Client: What does a binder have to handle on this surface of the RsbT co-antagonist protein RsbRD N-terminal domain-containing protein, from Chlorobiaceae?

Consultant: A mix of grease and charge. Aliphatic and aromatic side chains on the helices lie among acidic ones, with a polar loop alongside. A binder has to cover the nonpolar patches without burying charges that lack a partner. The structures here are computed, and every judgment about binding is drawn from them rather than from measurement.

Client: The target sequence, possibly one domain of the protein, is MSTVEHLKAELLSIWMKRIESLENGESEQSYDTIAENLIKRITAEEPGFSSSEFYESNFEEYNPNMENNGH

The starting nanobody, numbered sequentially along its chain, is QVQLVESGGGLVQAGGSLRLSCAASGFTSRIIRMHWYRQAPGKEREWVAAISKRTGNTHYADSVKGRFTISRDNAKNTVYLQMNSLKPEDTAVYYCNVLALRSWNKTANYWGQGTQVTVSS

This is the structural model for those sequences.
């Protein structure tokens, strides 16, 4: 796994932990600093990196039908 | 446009039950948690219950544990509050609140306009 691919995998992990903290009503603030650092490091390797596009690509928008609810 | 519409409030005698609903619409961002809050006249708004959108895990204020049940129907984007063994001190305007994640680092709280619950002795 390349350096930038490793950093992106870490960022996804940190974002999931941040989401889980929000879901549980727990503090998410320590994850913000870690995520910001990872984004800076990814951008150093890939200057066109968009954290918003990367987030949206990996954390889908809410859709009432996406859960396959009785499915 | 994001909207939260509460319904199901009313007048009930102590010991009675009510079921509140909150229909959420217009969300384009990830909903994280849904809550019920309440505010009695002259008092600060207080948290009552929460449910995780994804996991369904529930949490309750001590004052309502064992009497109130929060639930959700993700297909309808609706959260419910079943209120049993109601007491006069439960009298309040009940508000639906949704915590949504607009980007990885930006959250927003959305509020309904509230539904009145009145418990008479």
């Amino acid at each position: 796994m390349s350096t930038v691919e490793h950093l992106k995998a870490e960022l996804l992990s940190i974002w999931m932990k941040r989401i889980e903290s929000l879901e549980n009503g727990e503090s998410e603030q320590s994850y913000d600093t870690i995520a910001e650092n990872l984004i800076k490091r990814i951008t150093a390797e890939e200057p066109g990196f968009s954290s918003s596009e990367f987030y949206e690509s990996n954390f889908e928008e809410y859709n009432p039908n996406m859960e396959n609810n009785g499915h | 446009q994001v909207q939260l519409v509460e319904s199901g409030g009313g007048l009930v005698q102590a010991g009675g039950s009510l079921r509140l609903s909150c229909a959420a619409s217009g969300f384009t961002s990830r909903i994280i948690r849904m809550h019920w809050y309440r505010q009695a006249p002259g008092k600060e708004r207080e948290w009552v219950a929460a449910i995780s959108k994804r996991t369904g895990n529930t949490h309750y204020a001590d004052s309502v544990k064992g009497r109130f049940t929060i639930s959700r129907d993700n297909a309808k984007n609706t959260v419910y509050l079943q209120m049993n063994s109601l007491k006069p001190e439960d009298t309040a305007v009940y508000y639906c609140n949704v915590l949504a994640l607009r980007s990885w680092n930006k959250t927003a709280n959305y509020w309904g306009q509230g539904t009145q619950v009145t418990v008479s002795s």

How do they meet?

Consultant: In the binder's CDR1, Arg30 rests against target Ile19, while Ile32 and Arg33 meet Leu22 and Glu23. Arg54 in CDR2 forms a salt bridge with Glu23. In CDR3, Leu101 and Thr107 lie against Leu22, and Trp104 sits among target Trp15, Arg18, Asp32, Ala35, Glu36, Ile39 and Tyr55. Framework Asn77 hydrogen-bonds to target Tyr62. Each variant is compared with the baseline, the best design up to that point, and all replacements are in the binder.

Client: What does Gly26Ser + Thr28Arg + Ser29Gly do in CDR1?

Consultant: It comes out ahead in the prediction and becomes the baseline. Position 26 makes no stable contact either way. Arg28 grazes target Tyr62 and Pro64, which threonine does not, and position 29 still brushes Glu61 and Tyr62. Such light contacts explain little, though a positive charge near an acidic loop or a more flexible backbone might help.

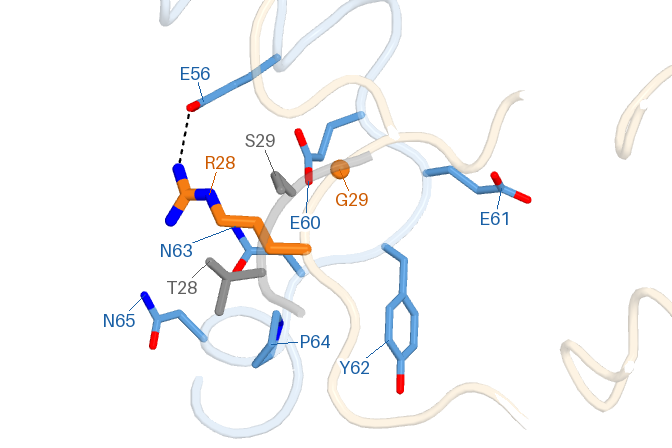
Thr28Arg and Ser29Gly beside target Glu61, Tyr62 and Pro64, with old side chains in gray, new ones in orange and target residues in blue. Here and below, any dashes link polar atoms that lie close in one sampled model; the description keeps to bonds found in a majority of the models.

Client: And reversing one of those, with Ser26Gly?

Consultant: The calculation rates it about level, so Ser26 stays. Neither residue holds a contact with the target. That suggests the earlier gain comes from position 28, position 29 or both.

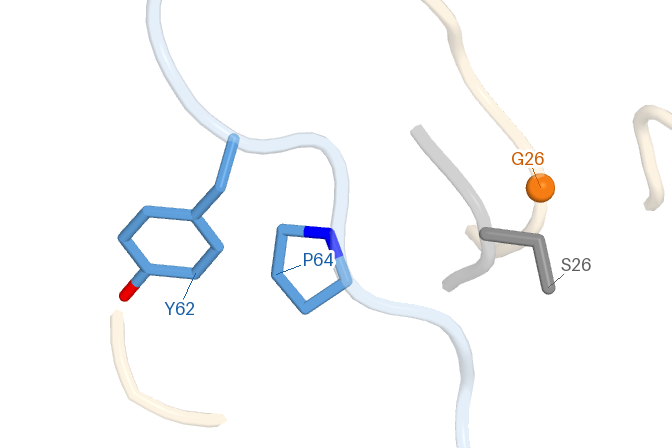
Ser26Gly, shown with target Tyr62 and Pro64.

Client: What about Ser103Tyr + Trp104Met in CDR3?

Consultant: The pair is predicted to impair binding severely, and no reliable placement emerges. Ser103 only skims target Tyr55, whereas Trp104 has a whole pocket around it. Flexible methionine may fill that space poorly, or tyrosine may crowd it; this variant cannot separate the two.

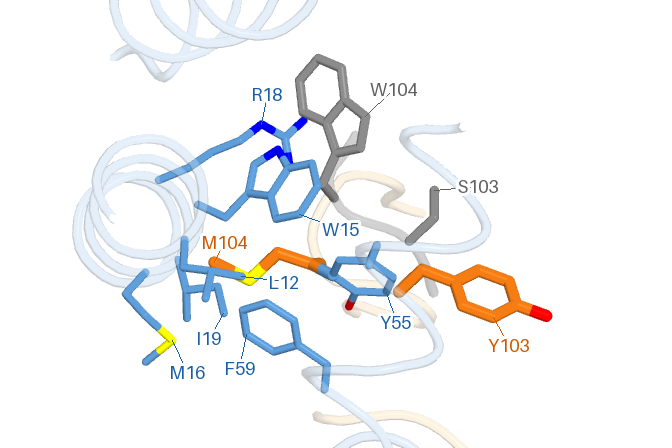
Ser103Tyr and Trp104Met near target Trp15, Arg18, Ile19 and Tyr55.

Client: How does Arg33Ser fare in CDR1?

Consultant: It falls far behind in the prediction, with no dependable binding geometry. In the baseline, Arg33 lies against target Glu23. Serine gives up both the reach and the positive charge, and either could matter beside a glutamate.

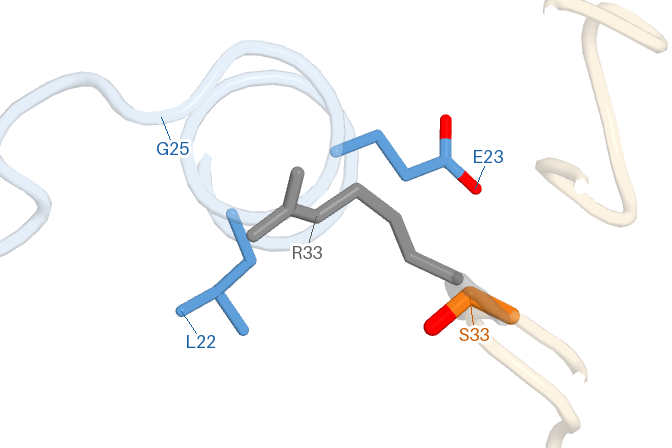
Arg33Ser next to target Leu22 and Glu23.

Client: What happens with Trp104Asp?

Consultant: The calculation strongly disfavors it and cannot settle on a complex. Tryptophan's broad ring meets nonpolar target side chains such as Trp15, Ala35 and Ile39. Aspartate would leave much of that surface uncovered and bring a negative charge near Asp32 and Glu36, which Arg18 apparently cannot offset.

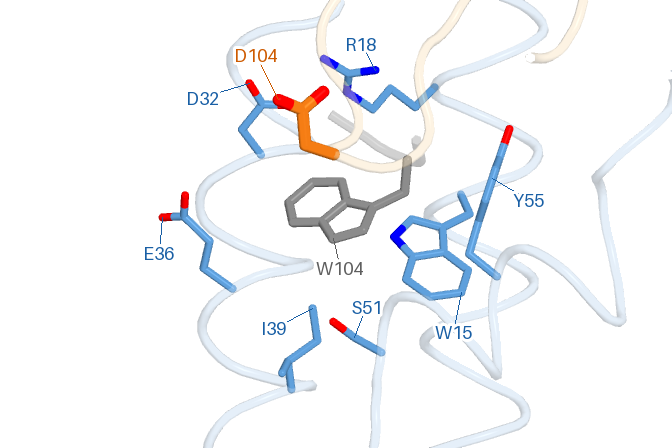
Trp104Asp laid onto the earlier design's pose, among target Trp15, Arg18, Asp32, Glu36 and Ile39.

Client: And Trp104His at the same position?

Consultant: That too is predicted to impair binding greatly, and the binder's position becomes uncertain. Histidine keeps an aromatic ring, but a smaller and more polar one. I infer that the pocket needs more nonpolar area than it offers.

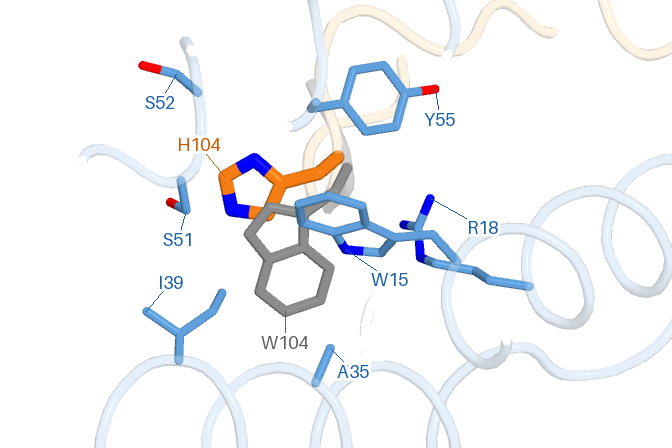
Trp104His with target Trp15, Arg18, Ile39 and Tyr55.

Client: Suppose all three loops change, with Arg33Asn + Arg54His + Trp104Ile?

Consultant: This variant comes out far behind in the prediction, without a trustworthy arrangement. It removes both arginines that meet target Glu23, including the salt-bridge partner, and puts a compact branched side chain in place of the tryptophan. Any of these could be responsible.

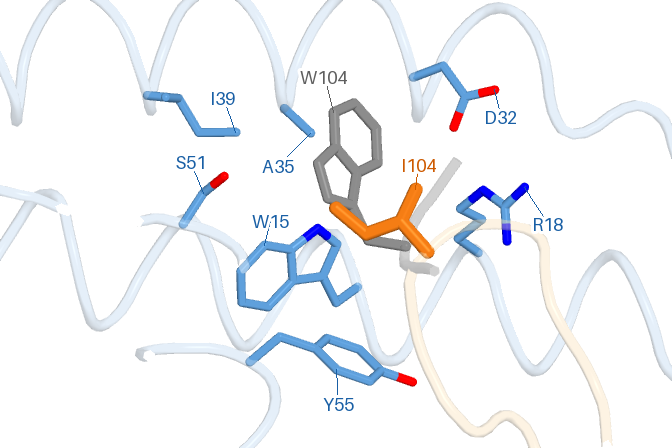
Trp104Ile amid target Trp15, Arg18, Ala35 and Ile39.

Client: How about Arg28Gln + Arg30Leu in CDR1?

Consultant: It is disfavored by the calculation. Gln28 brushes target Met66 instead of Tyr62 and Pro64. Leu30 keeps the contact with Ile19 but exchanges Glu61 for Tyr62. The binder shifts, and Arg54 gains a salt bridge to Glu20, yet the design still trails. Losing two positive charges near an acidic loop may be the cost, but neither replacement is isolated.

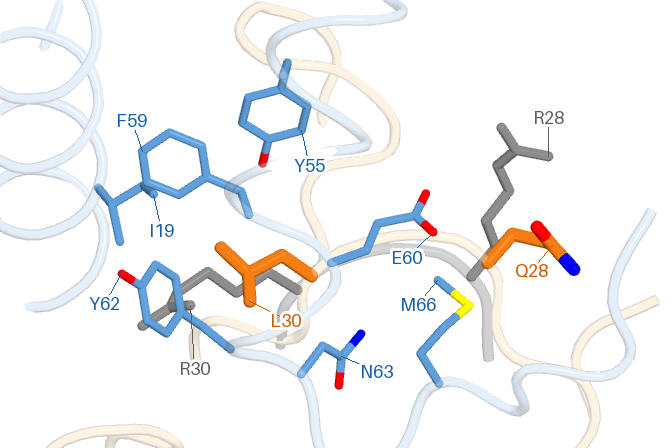
Arg28Gln and Arg30Leu near target Ile19, Tyr62 and Met66.

Client: What follows from Ser52Ala + Asn105Phe?

Consultant: It lands behind the baseline in the prediction. Position 52 in CDR2 still just touches target Glu23, and position 105 in CDR3 just touches Arg18, so the added ring finds little to cover. The binder moves, however, and Trp104 loses its packing against Arg18. Disturbing that neighbor may account for the decline.

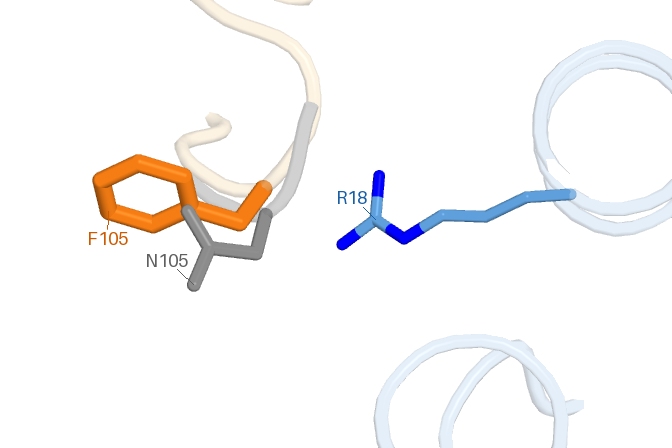
Asn105Phe beside target Arg18.

Client: What does Ser26Met bring?

Consultant: Predicted binding is essentially unchanged, and the baseline keeps serine. Methionine reaches far enough to graze target Asn63, Asn65 and Met66, where serine has no lasting contact. Brushing this loop seems to add little.

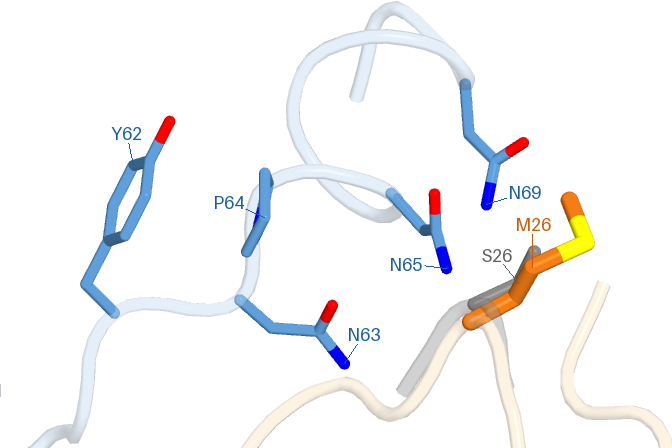
Ser26Met near target Asn63, Pro64 and Asn65.

Client: And Ser103Ala in CDR3?

Consultant: It is predicted to improve binding, and Ala103 joins the baseline. Both residues touch target Tyr55 only lightly, but elsewhere Arg30 gains a hydrogen bond to the backbone of Phe59. A methyl group may suit the aromatic neighbor better than a hydroxyl, or help the loop settle. The local contacts alone do not explain the gain.

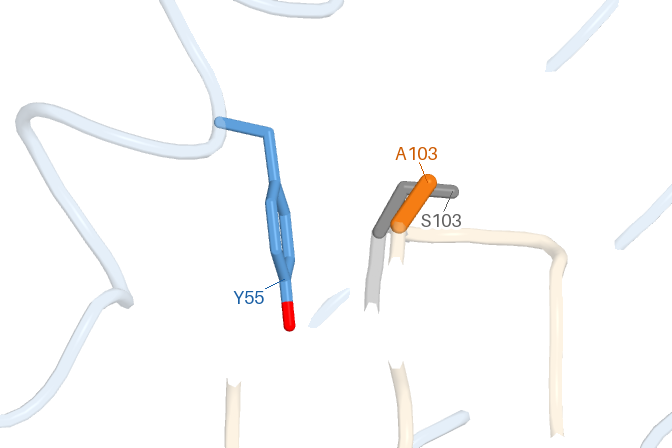
Ser103Ala next to target Tyr55.

Client: How does Ser26Thr + Arg28Pro + Asn105Leu compare?

Consultant: The calculation puts it far behind and finds no convincing way to dock it. The old contacts are slight: none at 26, Arg28 now skimming target Glu60 and Met66, and Asn105 skimming Arg18. They do not explain so large a drop. Proline might distort CDR1, or leucine might unsettle the loop carrying Trp104.

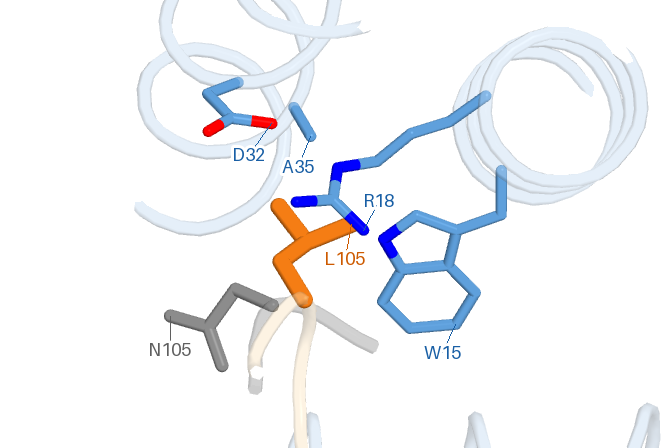
Asn105Leu laid onto the earlier design's pose, near target Trp15, Arg18 and Asp32.

Client: What about Arg33Gly?

Consultant: It is heavily disfavored by the calculation, with the complex left poorly defined. In this baseline, Arg33 hydrogen-bonds to the backbone of target Leu22 and rests against Glu23. Glycine has no side chain for either role. Together with serine, it suggests that this position needs length, positive charge or both.

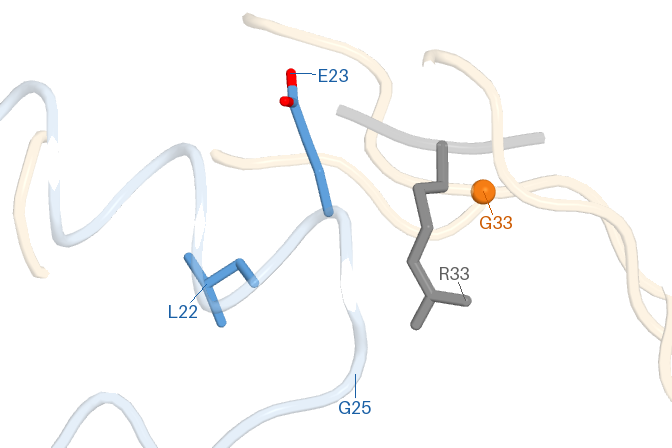
Arg33Gly beside target Leu22 and Glu23.

Client: And Phe27Thr + Arg54Lys + Trp104Phe?

Consultant: Binding is predicted to be much impaired, and no clear fit is found. Phe27 has no persistent target contact, though it may support CDR1 from within. Lysine keeps the charge Arg54 offers to Glu23 but changes its geometry, and phenylalanine offers the pocket a smaller ring. The loss cannot be assigned to one of them.

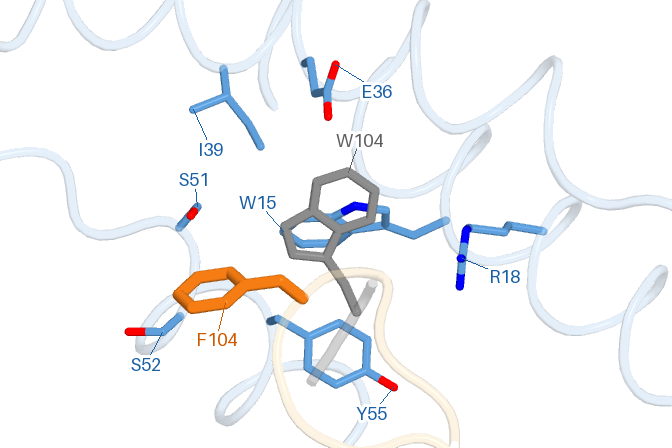
Trp104Phe laid onto the earlier design's pose, with target Trp15, Arg18, Ile39 and Tyr55.

Client: Where does Ser26Ala + Arg30Glu + Leu101Pro end up?

Consultant: Far behind in the prediction, with no credible bound model. Ser26 makes no contact, but Arg30 lies against target Ile19, bonds to the Phe59 backbone and pairs with Glu61, which glutamate would probably repel. Leu101 covers Ile19 and Leu22, and proline could shrink that cover and bend CDR3. Both are plausible causes.

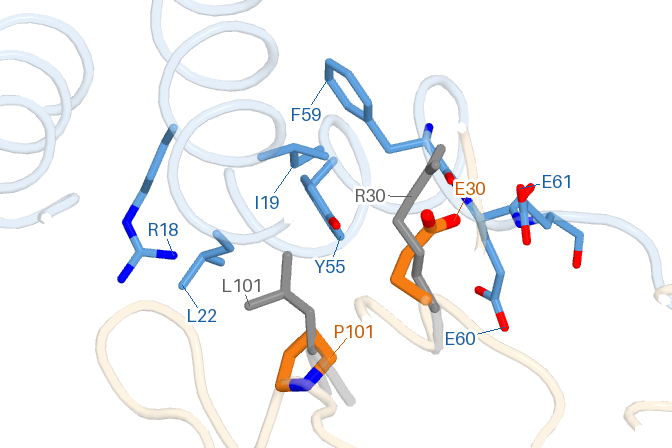
Arg30Glu and Leu101Pro laid onto the earlier design's pose, near target Ile19, Leu22, Phe59 and Glu61.

Client: What of Ile32Leu + Trp104Phe?

Consultant: The calculation disfavors it sharply and leaves the binder without a secure position. Ile32 sits against target Leu22 and Glu23, where leucine's different branching could alter the fit. Phenylalanine at 104 again accompanies a large loss, which suggests it underfills the pocket, although it is not tested alone.

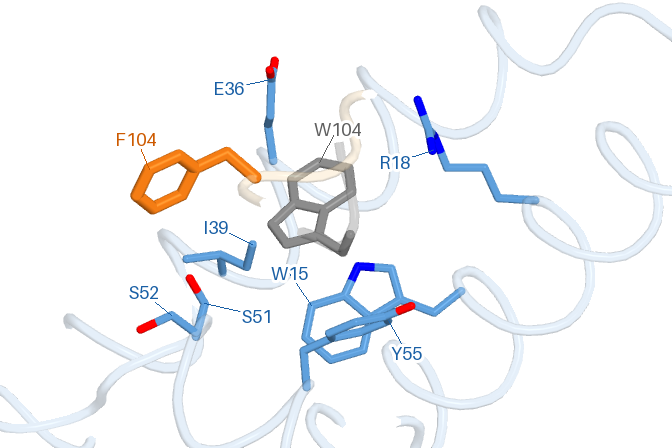
Trp104Phe laid onto the earlier design's pose, among target Trp15, Glu36, Ile39 and Tyr55.

Client: And Gly29Asn + Arg33Glu + Asn105Asp?

Consultant: That combination is predicted to impair binding badly, and its placement is unresolved. Gly29 lightly meets target Glu60 and Glu61, and Asn105 lightly meets Arg18. Arg33 has firmer contacts, with Leu22 and Glu23. Putting an acid opposite Glu23 is my main suspect, but the other replacements may contribute.

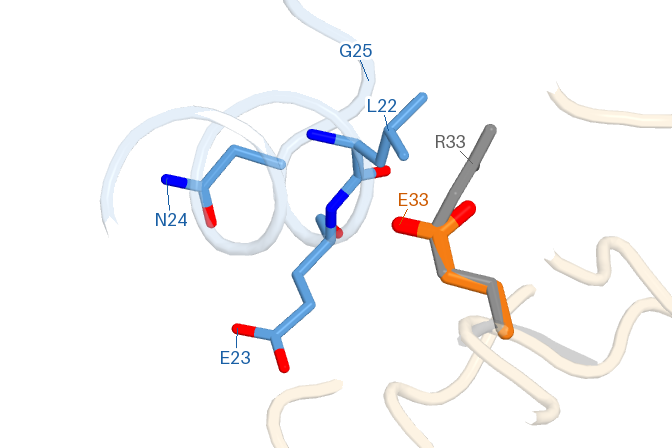
Arg33Glu laid onto the earlier design's pose, beside target Leu22 and Glu23.

Client: What does Arg30Leu + Arg33Lys do?

Consultant: It is favored by the calculation and becomes the baseline. Leu30 nestles against target Ile19 and Phe59, giving up arginine's hydrogen bond and its salt bridge to Glu61. Lys33 stays against Glu23 without the bond to Leu22, and Leu101 loses contact with Ile19. Nonpolar cover at 30 may outweigh those losses while lysine preserves length and charge. Still, Leu30 also appears in the disfavored variant with Gln28, so its value may depend on its neighbors, and the credit here belongs to the pair.

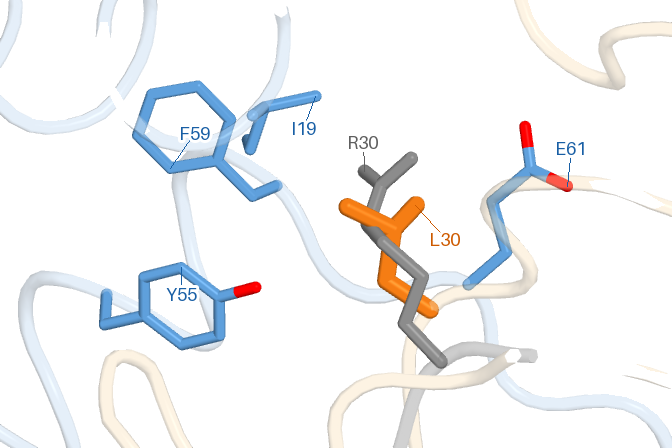
Arg30Leu with target Ile19, Tyr55, Phe59 and Glu61.

Client: Which design is best overall?

Consultant: That one, carrying Gly26Ser + Thr28Arg + Ser29Gly + Arg30Leu + Arg33Lys + Ser103Ala. It comes out far ahead of the start in the prediction, although its modelled interface is only moderately confident.

Its sequence is QVQLVESGGGLVQAGGSLRLSCAASSFRGLIIKMHWYRQAPGKEREWVAAISKRTGNTHYADSVKGRFTISRDNAKNTVYLQMNSLKPEDTAVYYCNVLALRAWNKTANYWGQGTQVTVSS

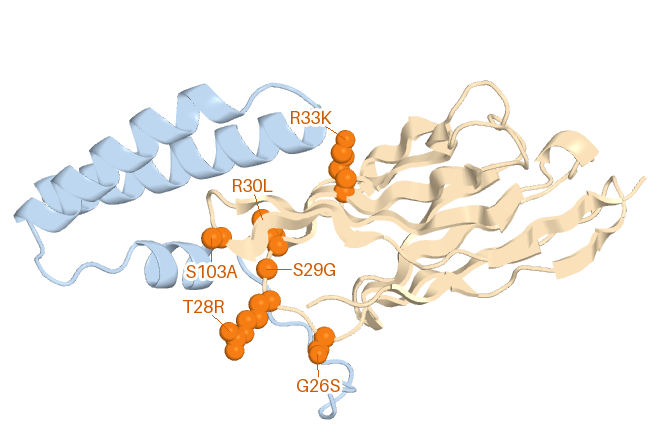
The whole final complex, with the target in pale blue, the binder in pale orange and side chains that differ from the start as orange spheres.

Client: So what does this target want from a binder?

Consultant: The predictions favor tryptophan at binder position 104, in the pocket around target Trp15, Arg18, Ile39 and Tyr55, with a backbone hydrogen bond to Arg18. Every variant that replaces it falls far behind, though only aspartate and histidine are tested alone. Beside it, they favor a small nonpolar alanine at 103.

They also favor nonpolar cover for target Ile19, Leu22 and Phe59, supplied by Leu30, Ile32 and Leu101 with help from Thr107. The surrounding acids are met by long, positive side chains: arginine or lysine at 33 against Glu23, Arg54 paired with Glu20 and Glu23, and Lys53 paired with Glu61. At the edge, binder Ala24 and Asn77 hydrogen-bond to target Asn65 and Asn63. Arg28 and Gly29 are worth keeping together, while position 26 tolerates glycine, serine or methionine.

The clearest things to avoid are a smaller, polar residue at 104 and a short one at 33. Acids at 30 or 33, prolines at 28 or 101 and bulky nonpolar residues at 105 also appear only in disfavored designs, but always alongside other replacements, so those cautions are less certain.